Redesigning a minibinder for the copper chaperone PCu(A)C

The target is the copper chaperone PCu(A)C from Gammaproteobacteria, possibly a single domain of it.

Target sequence: MIGFSRFRVSTFLLVVLLASCVPAPEGPELTFEAAWIRAAPPGHGMTAGFGTLTNHGPDAIELVGFGSPTWADVSLHRTELVDGVSRMREVESLTVPADGSVELAPGGYHLMLMMPAGPAVPGDKVTVTMTTADGRTFLHEVPVERR

Starting binder sequence: SEEEKERERKRVEALRKQKDKRQKYVQKNGADDPEKAKLAKELLQLLLERFEELAKQGKATKKKFRKYMALFYQVMLAFDNPDATLDDLRKIVQ

The predicted pose of the binder on its target:
Amino acid sequence: MIGFSRFRVSTFLLVVLLASCVPAPEGPELTFEAAWIRAAPPGHGMTAGFGTLTNHGPDAIELVGFGSPTWADVSLHRTELVDGVSRMREVESLTVPADGSVELAPGGYHLMLMMPAGPAVPGDKVTVTMTTADGRTFLHEVPVERR
Amino acid sequence: SEEEKERERKRVEALRKQKDKRQKYVQKNGADDPEKAKLAKELLQLLLERFEELAKQGKATKKKFRKYMALFYQVMLAFDNPDATLDDLRKIVQ
Repeated sequence: MIGFSRFRVSTFLLVVLLASCVPAPEGPELTFEAAWIRAAPPGHGMTAGFGTLTNHGPDAIELVGFGSPTWADVSLHRTELVDGVSRMREVESLTVPADGSVELAPGGYHLMLMMPAGPAVPGDKVTVTMTTADGRTFLHEVPVERR
Repeated sequence: SEEEKERERKRVEALRKQKDKRQKYVQKNGADDPEKAKLAKELLQLLLERFEELAKQGKATKKKFRKYMALFYQVMLAFDNPDATLDDLRKIVQ
């Protein structure tokens, strides 16, 4: 009887440790945080998208494709200074480190969205799709904003 | 292939339509700086002509189409930026 009480204390500690395991978040492994698409005047027919890509998983994510059901083309670009001139160059892929982030910001990496199906005005939401090298697809709802 | 040539013709047509839309915007919004507006329209036309030449060479790929659309975007950003100079516009296409 007395010896079983001491094992019960150890059993309670083990149960407490097991009960302390928090289930993994149910959210997507890749999120596009504080994301926004620049509103553009009618007649531009294209714009840029920005935000922070956060990888909540233990493995790096390699993004190799971008799209939207409401824009004919979406691609990743980087702005670089070449002899004092800003140039935009398409980037084939982007690696988001395990448990890390990559910022898409003016003057750096950004999405280029081309040929919208309709007007893109502030307050609109755009679905942006991102595909990985290992064949996964992530969807993001991204607001159009005047910034 | 014949399918790829048709895709290249469609890309040229799409770029021409996008150039025309942008030139209309520049014409409508260029009264305060007519020299800048004239240059912006000329650069958009030059970029289309370069892409048409790529198409004649079988080089008007989807990647090249995106590059020229990005160049259009930079011209329009510089046109809309009151601090951007004529030299800033010229550098975009060089």

All structures and binding outcomes here are computed predictions, not measurements.

Round 1. Relative to the starting design, our first running best, F65Y/Q74N is predicted to make a much poorer binder. Originally, binder F65 rests against target M115, while binder Q74 lies on target M88 and hydrogen-bonds to the backbone of target S86 and M88. The shorter asparagine may not reach that strand, but the variant cannot be placed reliably, so the cause is uncertain. Both mutations are dropped.

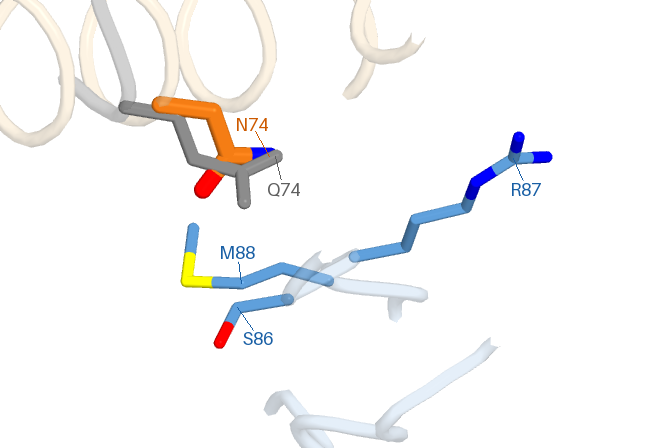
Q74N beside target S86, R87 and M88, with the old side chain gray, the new one orange and target residues blue. Here and below, any dashes link polar atoms that lie close in one sampled model; the text follows the consensus of the predictions, so the two can differ.

Round 2. In the Q18F/A70K variant, the modeled interaction is greatly weakened. Binder Q18 only grazes target H44, G45 and M115, as binder A70 does target M46, H77 and M88. A rigid ring or a long, charged lysine might crowd these spots, though no dependable complex emerges to show it. The starting design stays.

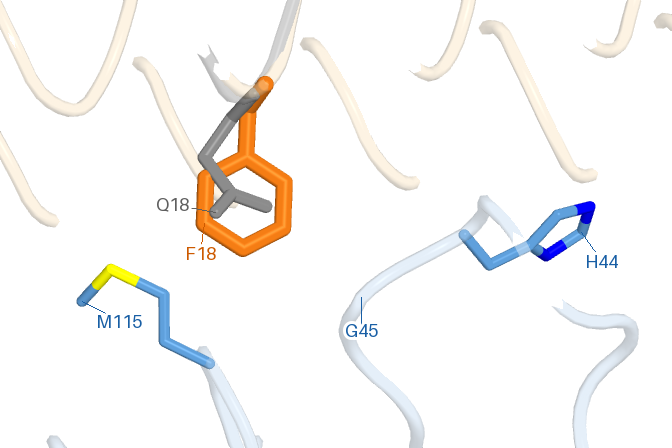
Q18F, laid onto the earlier design's pose, near target H44, G45 and M115.

Round 3. K62Q/Q74H seems, in the calculations, to hurt binding badly. Binder K62 only brushes target D73, so Q74, with its backbone hydrogen bonds, is the likelier source of the loss. The variant's position on the target is too uncertain to confirm this, and it is discarded.

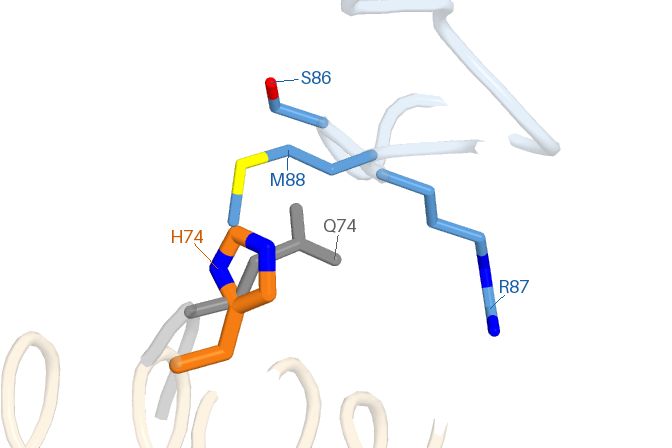
Q74H near target S86, R87 and M88.

Round 4. For Y25E/Y73W, we compute weaker binding. Binder Y25 leans on target P41 and H44, whereas glutamate scarcely reaches H44. Tryptophan keeps binder Y73's contacts with target M46, T47, A48, M88 and M112, but loses its hydrogen bond to target R38. Either loss could matter, and neither mutation is kept.

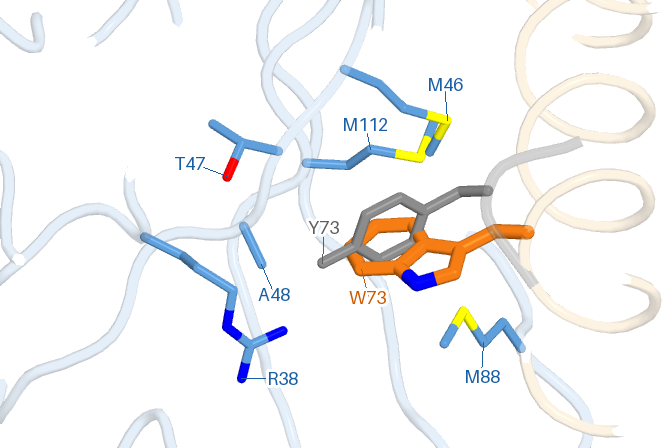
Y73W among target R38, M46, T47, A48, M88 and M112.

Round 5. R22N/K64E is predicted to be highly beneficial for binding. Binder R22, in helix 1, lies against target H44 and M46 and hydrogen-bonds to the H44 backbone. Asparagine bonds to the backbone of both target G43 and H44, and binder Q18 gains contacts with H44 and M46. A compact amide plausibly fits this turn better. Binder position 64 makes no lasting contact either way, though its charge reversal could contribute. This becomes the running best.

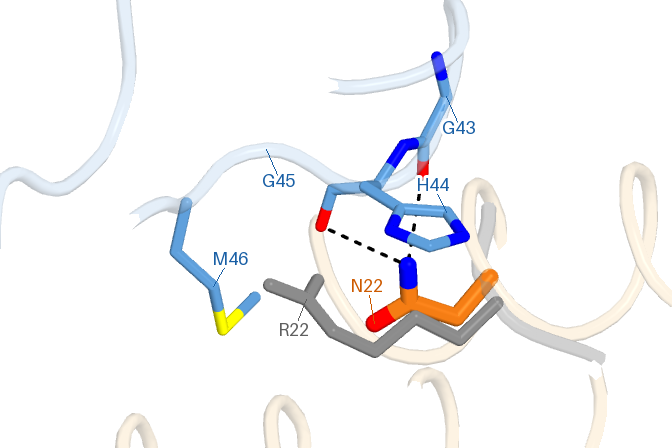
R22N beside target G43, H44, G45 and M46.

Round 6. Our calculations indicate that R66K/D80Y strongly disfavors complex formation. In the running best, binder R66 forms salt bridges with target D73 and E90, and binder D80 hydrogen-bonds to target H44. Both mutations alter polar anchors, but without a trustworthy model of the complex we cannot divide the blame. The pair is dropped.

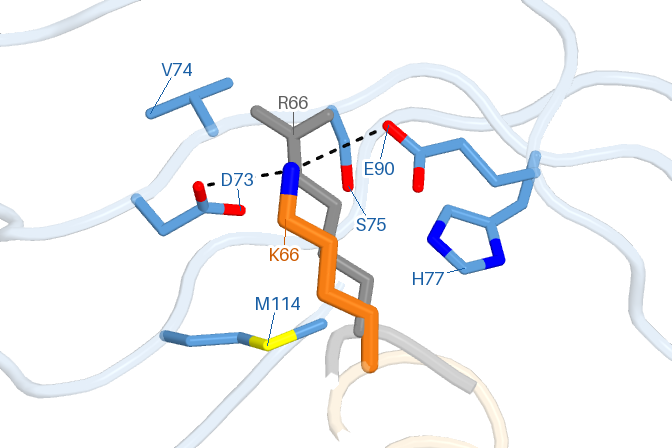
R66K near target D73, S75, E90 and M114.

Round 7. Relative to the running best, A70L/Q74I gives a much poorer predicted binder. Leucine reaches target M46 and M88, but isoleucine largely gives up binder Q74's contact with M88. Binder N22 also loses its hydrogen bonds to target G43 and H44. Extra bulk on helix 3 may shift the whole binder, so we keep neither mutation.

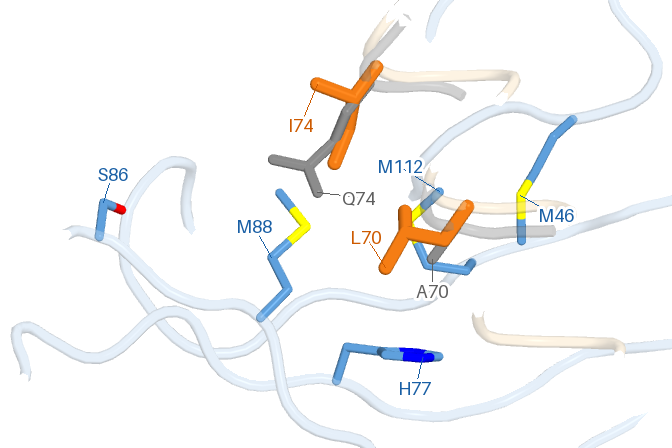
A70L/Q74I near target M46, H77, S86, M88 and M112.

Round 8. In the Q18M/K21R variant, the predicted interaction is strengthened. Methionine gives up binder Q18's hydrogen bond to target H44 but settles against target G45, M46 and M115, a greasy patch suited to a flexible nonpolar chain. Where binder K21 only skims target G43, arginine lies along G43 and G45 and hydrogen-bonds to the backbone of target P42. Both mutations join the running best.

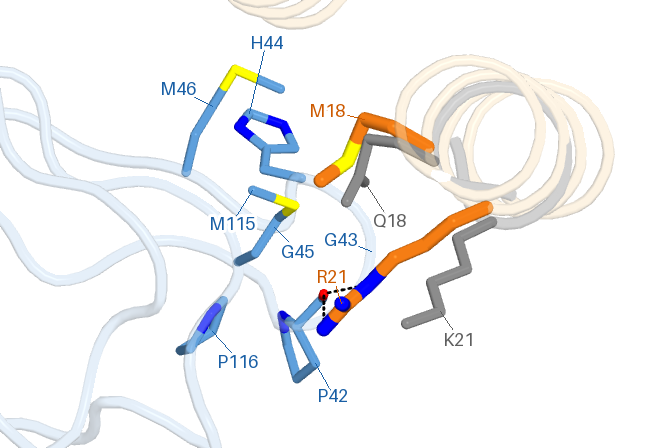
Q18M/K21R beside target P42, G43, H44, G45, M46 and M115.

Round 9. R21I/Y25H appears to hurt modeled binding severely. Isoleucine still touches target G43 but loses the P42 hydrogen bond and the G45 contact. Histidine meets the same target residues as binder Y25: P41, G43 and H44. These modest changes do not readily explain so large a drop. The running best stands.

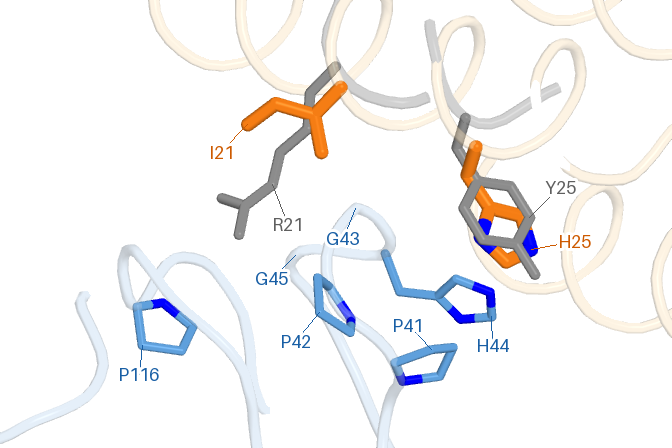
R21I/Y25H near target P41, P42, G43, H44 and G45.

Round 10. For R21L/A70S, computed binding is essentially unaltered. Leucine loses the same target contacts as isoleucine did, and serine, like alanine, stays just at the edge of target H77, M88 and M112. The arginine's hydrogen bond thus looks dispensable, which casts suspicion on Y25H or isoleucine's shape in round 9. With no gain, the pair is not adopted.

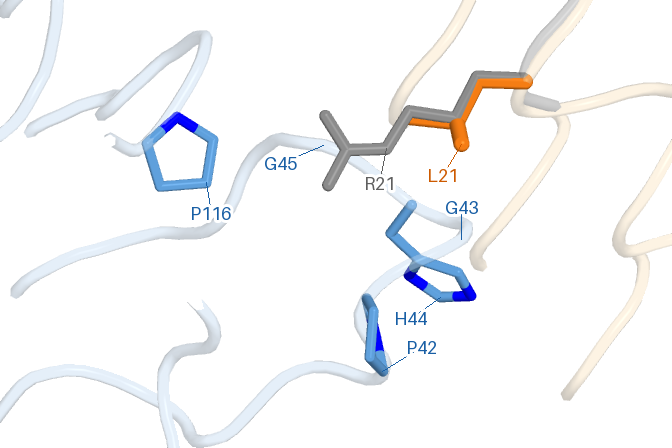
R21L near target P42, G43, H44 and G45.

Round 11. Q74Y/L77V is predicted to be very detrimental to binding. Tyrosine trades the hydrogen bond to target S86 for one to target H110 and touches target M88 and M112, while valine loses binder L77's faint contact with M88. Binder Y73 also loses M88, suggesting that the new ring disturbs its neighbor. Both mutations are discarded.

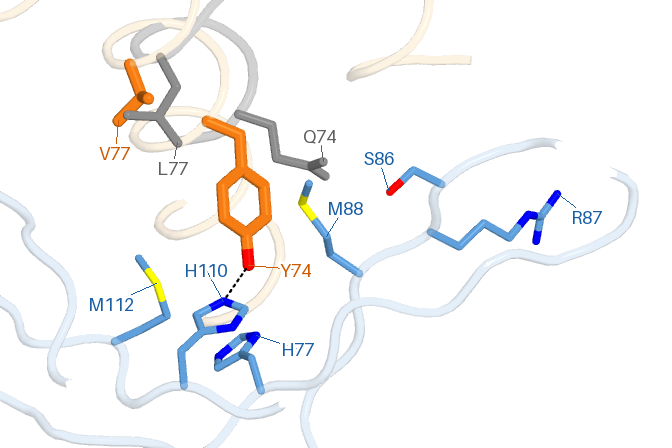
Q74Y/L77V near target S86, M88, H110 and M112.

Round 12. The calculations show R66K/Q74V strongly disfavoring the complex. Lysine preserves the salt bridges to target D73 and E90, though not the contact with target S75. Valine touches target M88 but cannot hydrogen-bond to S86 through its side chain, and binder K91 loses its backbone bond to target R87. A looser hold on that strand is a possible cause, although R66K also features in round 6. Neither mutation is retained.

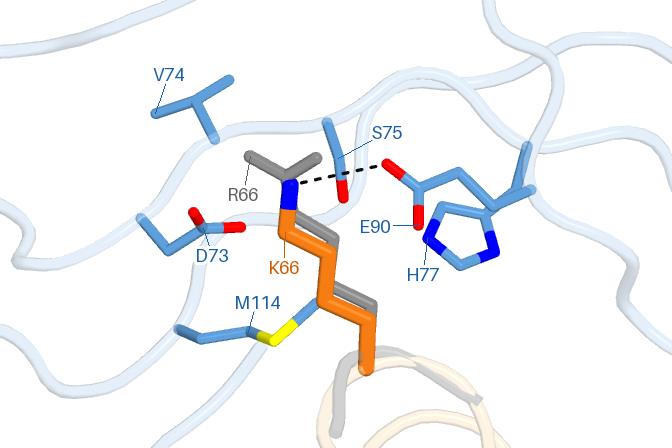
R66K near target D73, S75, E90 and M114.

Round 13. Against the running best, R21T/M69F makes a poorer binder in the model. Threonine keeps only the contact with target G43, while phenylalanine adds target M46 to binder M69's contact with target M114. Since leucine at binder position 21 sheds the same contacts at little apparent cost, the ring or threonine's branching may be responsible. We drop both.

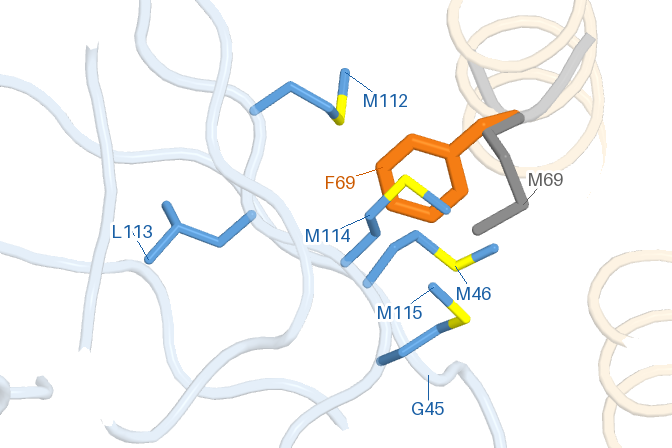
M69F near target M46, M112, M114 and M115.

Round 14. With M18V/Q94G, the computed interaction is weakened. Valine seems too short for the patch of target G45, M46 and M115, and only grazes target H44. Glycine at the binder's C-terminus loses Q94's backbone hydrogen bond to target R87, perhaps through added flexibility. The running best is unchanged.

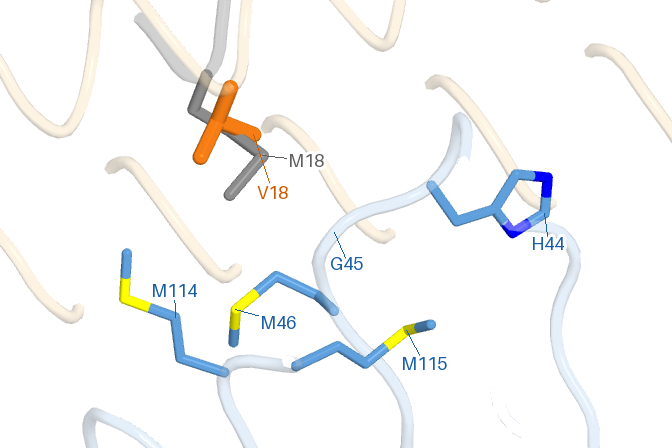
M18V near target H44, G45, M46 and M115.

Round 15. K63L/Y73F seems to hurt predicted binding. Leucine exchanges binder K63's salt bridge with target E92 for a contact with target E90. Phenylalanine sits where tyrosine did but lacks the hydroxyl that bonds to target R38. Each removes a polar link, so either may be costly, and neither is kept.

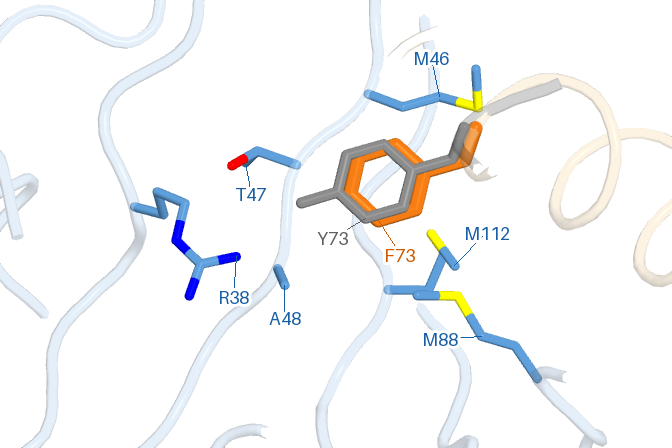
Y73F among target R38, M46, T47, A48, M88 and M112.

The best design overall carries Q18M/K21R/R22N/K64E. It is predicted to bind far better than the start, with a confidently modeled interface.

Final binder sequence: SEEEKERERKRVEALRKMKDRNQKYVQKNGADDPEKAKLAKELLQLLLERFEELAKQGKATKKEFRKYMALFYQVMLAFDNPDATLDDLRKIVQ

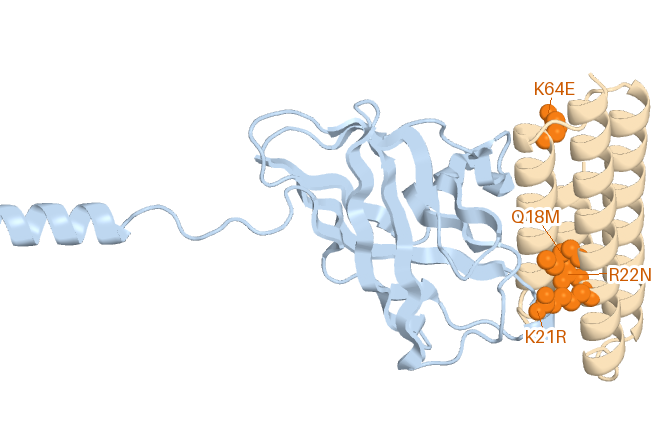
The final complex, with the target pale blue, the binder pale orange and side chains that differ from the start as orange spheres.

Because mutations come in pairs, the preferences at single positions are inferences. Along target residues 41 to 46, the predictions favor a flexible nonpolar chain at binder 18, a short amide at 22 to bond the backbone, and tyrosine at 25. Binder 21 accommodates arginine or leucine, and binder M76 and D80 also meet target H44.

On binder helix 3, the predictions favor tyrosine at 73, filling a methionine-rich site while bonding target R38, and glutamine at 74, where every replacement comes with a large loss. They also favor keeping positive K63 and R66 opposite target E92, D73 and E90, nonpolar F65 and M69 against target M115 and M114, and the binder's C-terminal backbone along target R87. They argue against bulk at binder 70, β-branched residues at 18 or 21, and trading the polar links of helix 3 for more nonpolar contact.